# Shaping a minibinder against an Enterococcus RidA protein

The target is a RidA family protein from Enterococcus.

Target sequence: MKPFSSYRILGDSVHVSGQLPMNSKGEVDNTLSVYEQVIAELRQIEAVATELSVGKNQIIKTNVFITDLEKLSEVNKAYLDFFPEIRPARSAFGVTSLVGNVAVEIDAIIDLKKVKEES

The binder is a helical minibinder of 90 residues.

Starting design: NPNAVEIEQLKGQLEQIINEVANPANHTPDKLQEMKRSLAQMRAALRAQEEQGGDPPEVQKPRAELIEELKVELKKVSELSDEAEEAAAQ

Predicted starting complex, target first:
């Protein structure tokens, strides 16, 4: 039983709970680099978007919680790699510690209203 | 079981949306966006039931079936919504 929802919806806004980096078994993996943790978490957020029939370009906001701000460059690289076209608005915060002794946690807001895509 | 009652209520709501989608007069951007939001809310409610846990198989199975039906209808409505938005931009 979880003490919180994976996501909740208000109007067209999907509020996604903080993600921790998961391996293929669904277990938290704190051995990943900061870059790898960010990619895993962004893929998990994208999976929520896909479940609701929207895509990564509708991830409009993320908050990044990181225990070592000196590694923000790895976060930036992961974002540029994951979001090559349209990127979410973002806040980044240094924190003392995170659940599971992970380096990064990311929450998100997804917009159910699709943005027209140019191909 | 209150989750089983909610599943039956959501089945009724899905039937209403399917009927509305079958009528092309309802394929306007605003109406399709409202249908999308309703379908997403229904899916979120069923996800919350799953995360609650503790339901017997006779509740879990119809819930999983309804989740799949919602996925299909949400995709259909989303495609119609994209078409309606594109037409409105002309």
């Amino acid at each position: 039983m979880k003490p919180f929802s994976s996501y909740r919806i208000l109007g067209d806004s999907v509020h996604v709970s903080g993600q921790l980096p998961m391996n293929s078994k669904g277990e938290v993996d704190n051995t990943l680099s900061v870059y790898e943790q960010v990619i895993a978490e962004l893929r998990q957020i994208e999976a929520v978007a896909t479940e609701l029939s929207v895509g990564k370009n509708q991830i409009i906001k993320t908050n990044v919680f990181i225990t070592d701000l000196e590694k923000l460059s790895e976060v930036n690289k992961a974002y540029l790699d994951f979001f090559p076209e349209i990127r979410p608005a973002r806040s980044a915060f240094g924190v003392t510690s995170l659940v599971g002794n992970v380096a990064v946690e990311i929450d998100a807001i997804i917009d159910l209203k699709k943005v027209k895509e140019e191909s | 079981n209150p989750n089983a009652v909610e599943i039956e209520q959501l089945k009724g709501q899905l039937e209403q949306i399917i009927n509305e989608v079958a009528n092309p007069a309802n394929h306007t951007p605003d109406k399709l966006q409202e249908m999308k939001r309703s379908l997403a809310q229904m899916r979120a409610a069923l996800r919350a039931q799953e995360e609650q846990g503790g339901d017997p198989p006779e509740v879990q199975k119809p819930r999983a079936e309804l989740i799949e039906e919602l996925k299909v209808e949400l995709k259909k409505v989303s495609e119609l919504s994209d078409e309606a938005e594109e037409a409105a931009a002309q």

The site on the target spans its N-terminal stretch from Lys2 to Asp12, including the strand residues Tyr7 and Ile9, a helix bearing Glu51 and Leu52, and a lysine-rich loop from Leu112 to Lys116. The binder faces it with helices 2 and 3. All structures and outcomes here are computed, and none has been tested by experiment. Each round mutates the running best and is compared with it.

## The salt bridges of helix 2

Round 1. Binder Arg37 lies against target Gly11 and pairs with Asp12, while Leu74, on helix 3, rests on target Leu52. What does R37N/L74Y do?

Prediction: The variant ranks worse, and no reliable pose emerges. Asparagine gives up the salt bridge and tyrosine may crowd Leu52, but the two effects cannot be separated.

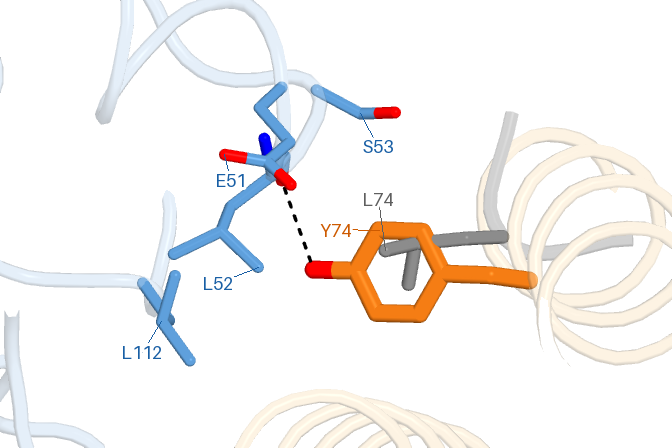
L74Y near target Glu51, Leu52, Ser53 and Leu112, with the old side chain gray, the new one orange and target residues blue. Each close-up shows one of several predicted models, with close polar atoms joined by dashes; a bond that most other predictions lack is treated as absent in the text.

Round 2. Binder Arg47 leans on target Tyr7 and forms a salt bridge with target Glu51. Glu86, on helix 3, only grazes target Lys116. How does R47E/E86K fare?

Prediction: It is a poorer predicted binder, with an uncertain placement. Both mutations put like charges near each other, so either could be responsible.

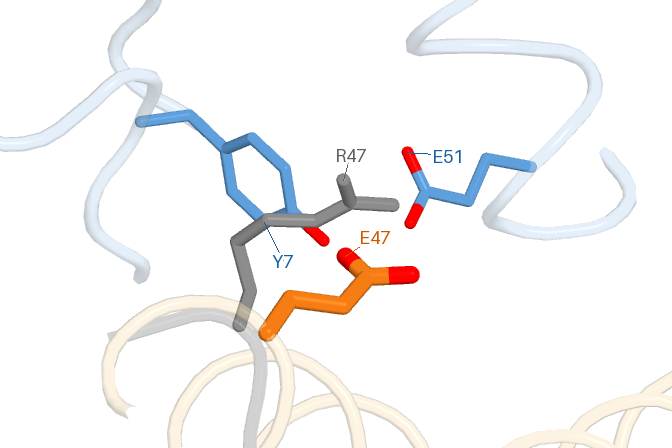
R47E, laid onto the earlier design's pose, with target Tyr7 and Glu51.

Round 3. The binder has its own Glu51, which packs and pairs with target Lys2 and hydrogen-bonds to Ser6, including its backbone. What follows from E51K?

Prediction: The design ranks worse and cannot be docked with confidence. Lysine probably repels Lys2, and it cannot accept hydrogen bonds as a carboxylate does.

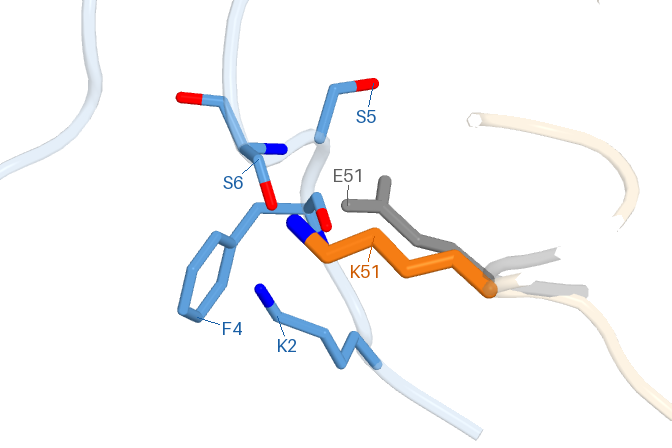
E51K, laid onto the earlier design's pose, with target Lys2, Phe4, Ser5 and Ser6.

## Along helices 2 and 3

Round 4. Binder Lys36, on helix 2, hydrogen-bonds to the backbone of target Leu112. What is the effect of K36I?

Prediction: This is a far better predicted binder and becomes the running best. Ile36 only brushes Leu112, while binder Arg37 now packs against Asp12. Removing a positive charge beside the lysine-rich loop may help, though the contacts alone do not explain so large a gain.

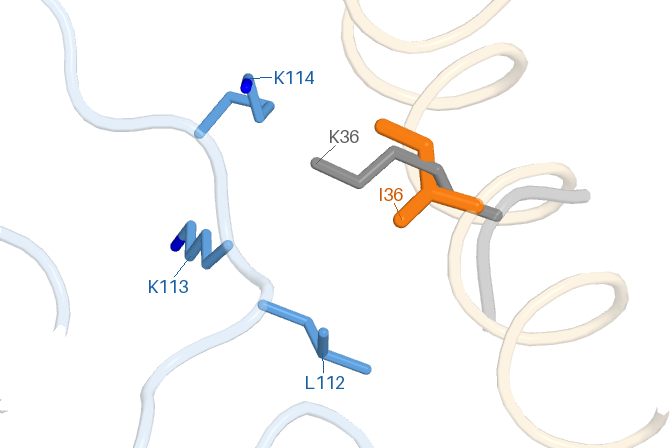
K36I beside target Leu112, Lys113 and Lys114.

Round 5. Binder Gln41, on helix 2, lies on target Ile9 and hydrogen-bonds to its backbone, and binder Glu51 holds Lys2 and Ser6. How does Q41E/E51W compare?

Prediction: It ranks far worse, without a dependable pose. Glutamate lacks glutamine's hydrogen-bond donor, and tryptophan replaces an acid with a bulky ring. Either change could do the damage.

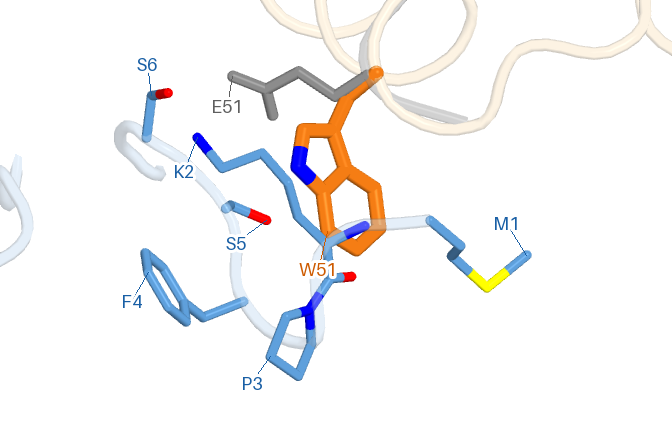
E51W, laid onto the earlier design's pose, with target Met1 through Ser6.

Round 6. Binder Arg47 spans target Tyr7 and Glu51, and Glu85, on helix 3, touches target Lys116. What happens with R47H/E85Y?

Prediction: The result is a far poorer predicted binder whose position is uncertain. Short and mostly neutral, histidine probably cannot keep the salt bridge, although Tyr85 may share the blame.

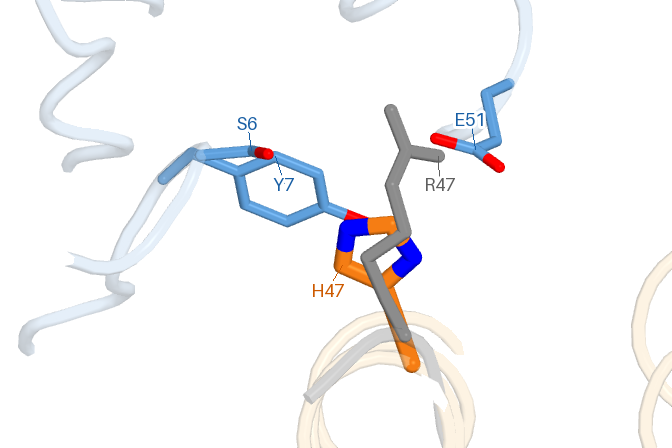
R47H with target Ser6, Tyr7 and Glu51.

Round 7. Binder Leu74 sits against target Leu52. What does shrinking it with L74A do?

Prediction: The rank stays about the same, so Leu74 remains. Ala74 just grazes Ser53, Arg37 no longer packs on Asp12, and Gln41 loses its hydrogen bond to Ile9. Leucine's contact appears to contribute little.

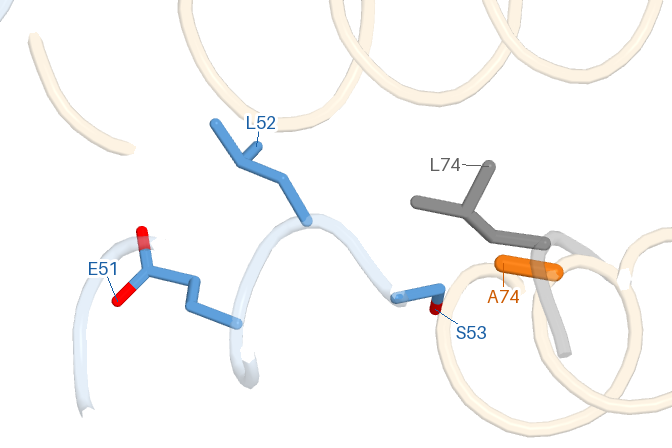
L74A near target Glu51, Leu52 and Ser53.

Round 8. Binder Glu51 engages target Lys2 and Ser6, whereas Pro62, on helix 3, has no lasting target contact. How does E51D/P62A fare?

Prediction: The pair ranks far better, and both mutations enter the running best. Asp51 keeps glutamate's contacts and adds a backbone-to-backbone hydrogen bond with Lys2, while binder Arg47 gains packing on Ser6. The shorter acid may draw the target's N-terminus closer. Ala62 stays out of contact but could steady its helix, so neither mutation gets sole credit.

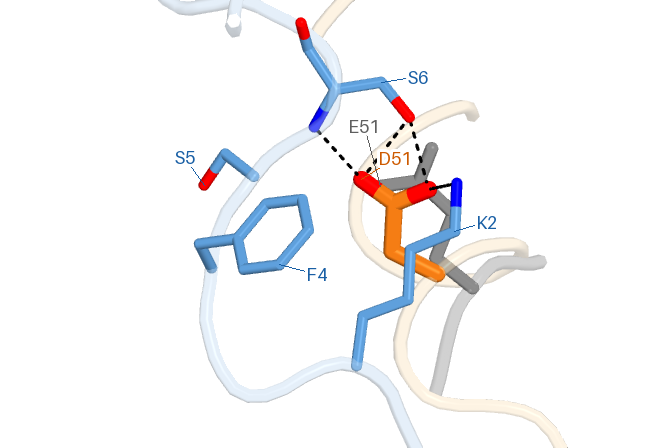
E51D with target Lys2, Phe4, Ser5 and Ser6.

## The middle of the interface and its outskirts

Round 9. Binder Ala44, on helix 2, nestles against target Tyr7 and Ile9. What does A44L bring?

Prediction: It makes a poorer predicted binder. Leu44 reaches Arg8 as well, but binder Asp51 loses its hydrogen bond to the Ser6 backbone. The extra bulk probably nudges the helix away from the strand.

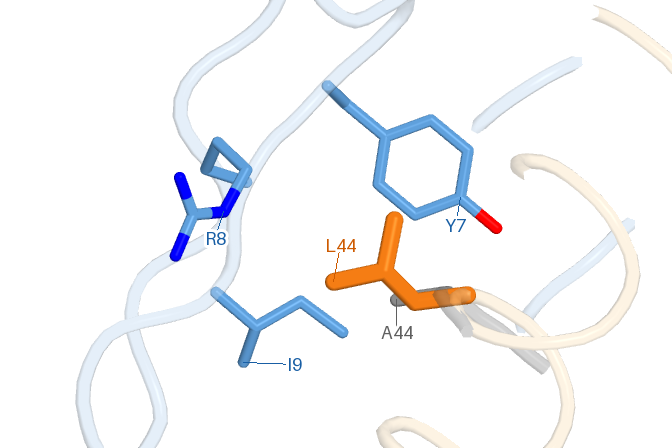
A44L against target Tyr7, Arg8 and Ile9.

Round 10. One turn earlier, binder Ala40 lightly touches target Ile9, Leu52 and Leu112. What is the result of A40W?

Prediction: The variant ranks far worse. Trp40 packs on Leu52 and Leu112 and hydrogen-bonds to the Leu52 backbone. However, binder Gln33 lets go of Asp12 and Lys113, and Arg37 leaves Gly11. The ring seems to wedge this end of the interface open.

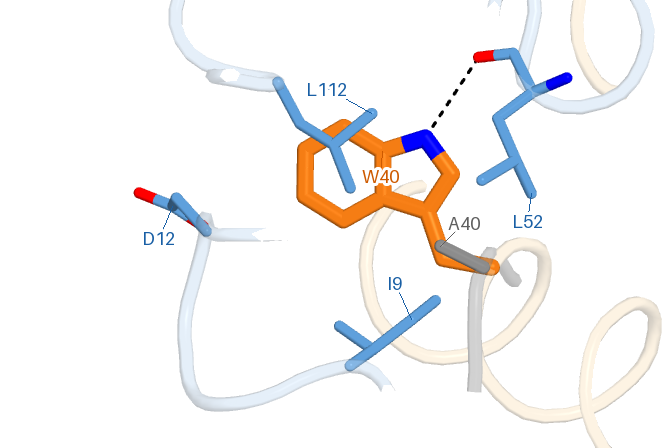
A40W among target Ile9, Asp12, Leu52 and Leu112.

Round 11. Binder Arg37 contacts target Gly11 and pairs with Asp12, and Leu74 now touches both Leu52 and Ser53. How does R37I/L74Y compare?

Prediction: It is a far poorer predicted binder. Ile37 packs on Asp12 and Leu112 without a salt bridge, Tyr74 keeps only Ser53, and Gln41 loses its hydrogen bond to Ile9. As in round 1, lost charge and added bulk are both plausible causes.

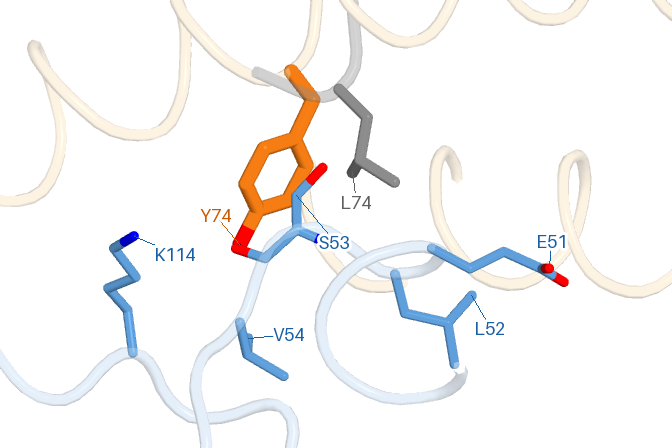
L74Y near target Glu51, Leu52, Ser53, Val54 and Lys114.

Round 12. Binder Asn3, on helix 1, makes no steady contact with the target. Does N3D matter?

Prediction: The rank is essentially unchanged, and the mutation is not kept. Asp3 also stays clear of the target, which probably explains the indifference.

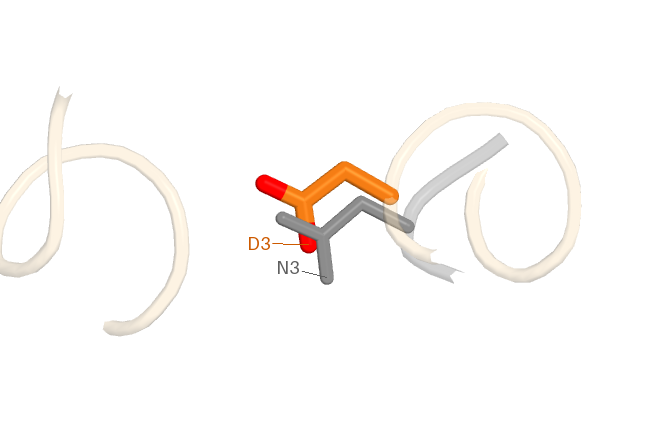
N3D, with no target residue close enough to be drawn.

Round 13. Binder Asp51 holds target Lys2 and Ser6, and Asp82, on helix 3, forms a salt bridge with target Lys114. What does D51E/D82Q do?

Prediction: The design ranks worse. Binder Glu51 lacks the backbone-to-backbone bond with Lys2, and Gln82 hardly reaches Lys114. Arg47 slips off Ser6 and Tyr7, though Ala40 gains packing on Leu112. This fits a preference for aspartate at 51, but the lost salt bridge could also account for it.

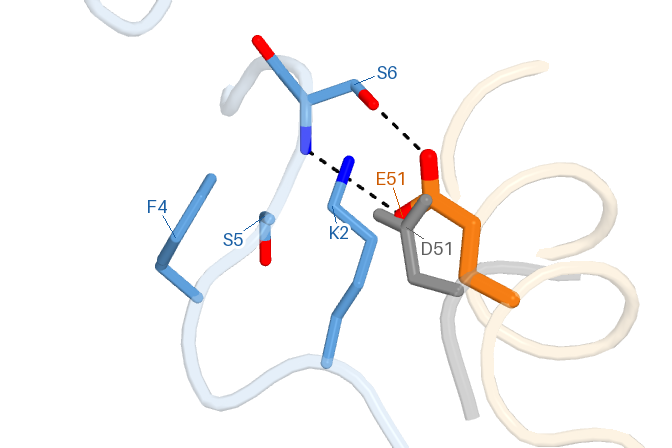
D51E with target Lys2, Phe4, Ser5 and Ser6.

## Around the lysine-rich loop

Round 14. In the running best, binder Glu85 has no persistent target contact. What comes of E85L?

Prediction: It ranks about level and is not carried forward. Leu85 packs on target Lys114, Val115 and Lys116. Binder Gln33 adds hydrogen bonds to the Leu112 and Lys114 backbone, and Ile36 meets Lys114. These contacts may count for little because the loop is flexible.

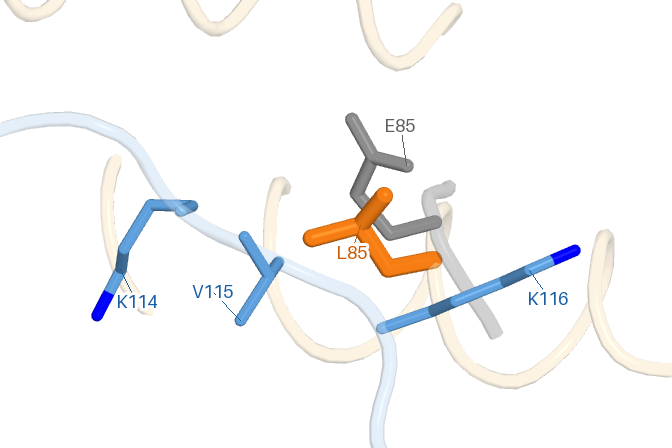
E85L beside target Lys114, Val115 and Lys116.

Round 15. Binder Gln33, on helix 2, hydrogen-bonds to target Asp12 and rests on Lys113. How does Q33E fare?

Prediction: A poorer predicted binder results. Glu33 loses the hydrogen bond and only skims Lys113. Repulsion from Asp12 likely outweighs any attraction to the lysines.

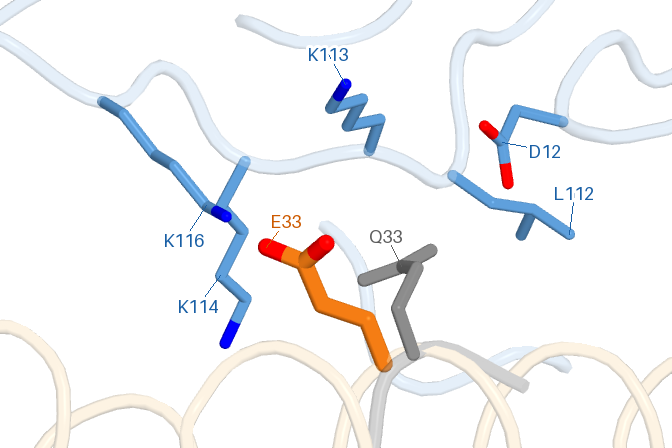
Q33E near target Asp12, Leu112, Lys113, Lys114 and Lys116.

Round 16. Binder Ala40 sits lightly among target Ile9, Leu52 and Leu112, while Arg47 lies on Ser6 and Tyr7 and pairs with target Glu51. What follows from A40P/R47A?

Prediction: The pair ranks far worse. Pro40 packs on Leu112 and Asp51 gains Ser5, but Ala47 retains only Tyr7. Gln33 leaves Asp12 and Lys113, and Arg37 leaves Gly11. Proline may distort helix 2, and the missing salt bridge may add to the cost.

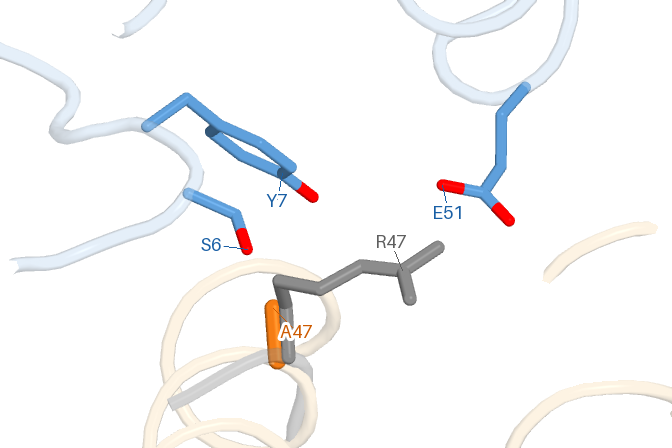
R47A with target Ser6, Tyr7 and Glu51.

Round 17. Binder Glu85 lies near the target's lysines without steadily touching them. What does reversing its charge with E85K do?

Prediction: The rank hardly moves, and Glu85 stays. Lys85 hydrogen-bonds to the backbone of target Lys114. Since leucine also makes no difference, this position appears permissive.

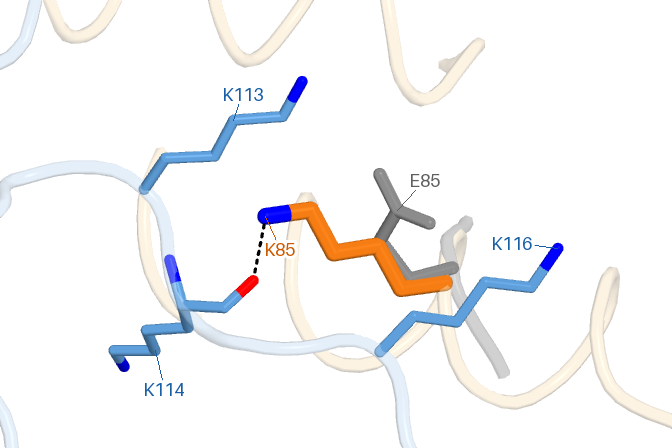
E85K near target Lys113, Lys114 and Lys116.

## Against the target's helix

Round 18. Binder Arg43, on helix 2, packs on target Glu51 and Leu52 and forms a salt bridge with that glutamate. What is the effect of R43I?

Prediction: The variant is a better predicted binder and takes over as the running best. Ile43 keeps the packing without the salt bridge. Binder Lys71 now touches target Glu51, while Arg47 loses Ser6. A compact hydrophobic side chain may suit Leu52 better, especially as Arg47 still supplies the glutamate with a partner.

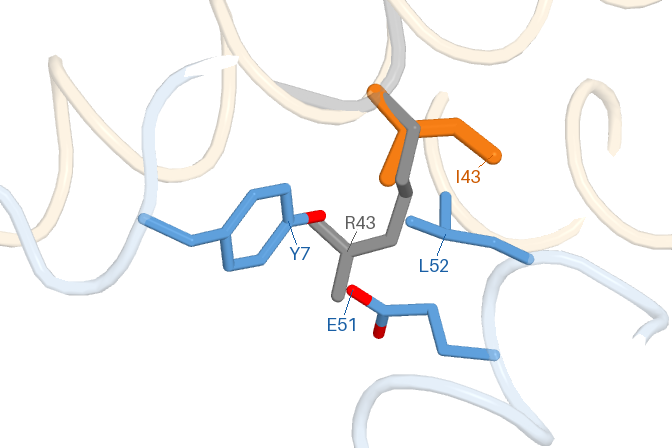
R43I with target Tyr7, Glu51 and Leu52.

Round 19. Binder Leu74 contacts target Leu52 and Ser53. How does L74F compare?

Prediction: It ranks far worse and is dropped. Phe74 touches the same residues, and binder Ser78 gains a hydrogen bond to Lys114, so the contacts do not explain the fall. An aromatic ring may fit poorly here, which agrees with both tyrosine variants and the tolerance of alanine.

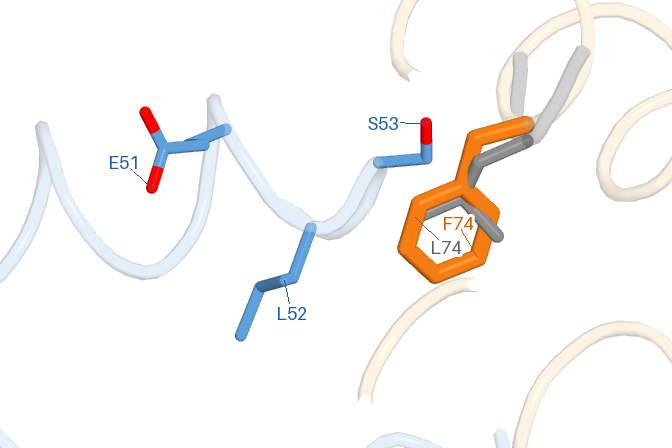
L74F near target Glu51, Leu52 and Ser53.

## The whole interface

The best design overall comes from round 18 and carries K36I/R43I/E51D/P62A. It ranks far better than the start, and its interface is predicted with confidence.

Final design: NPNAVEIEQLKGQLEQIINEVANPANHTPDKLQEMIRSLAQMIAALRAQEDQGGDPPEVQKARAELIEELKVELKKVSELSDEAEEAAAQ

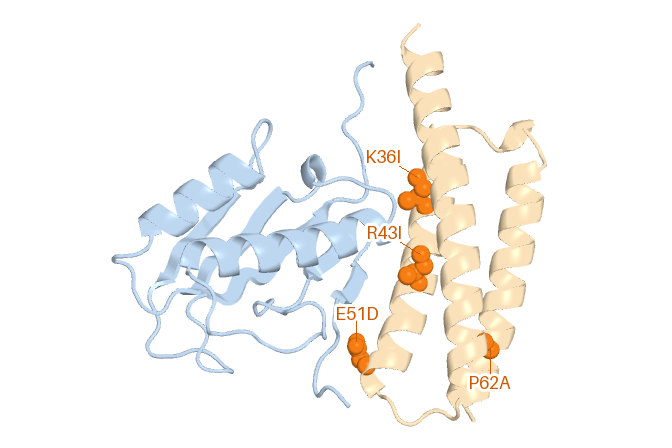
The final complex, with the target pale blue, the binder pale orange and the side chains that differ from the start as orange spheres.

## What the predictions favor

Helix 2 carries most of the interface. The predictions favor an acid at binder position 51 for target Lys2 and Ser6, with aspartate the likelier choice, though it arrives together with Ala62. They favor glutamine over glutamate at 33, facing Asp12, and isoleucine over the original basic residues at 36 and 43, near Leu112 and Leu52 respectively.

The best design also keeps Arg37 for target Asp12, Gln41 for Ile9, Arg47 for Tyr7 and Glu51, and Asp82 for Lys114. Every variant replacing one of these ranks worse, but each includes a second mutation, so their individual importance is inferred.

Small side chains are favored at 40 and 44, and leucine or alanine at 74. Positions 3 and 85 accept the single mutations tried. The changes to avoid are extra bulk at 40 or 44, aromatic rings at 74, like charges facing target Lys2 or Asp12, and probably proline within helix 2.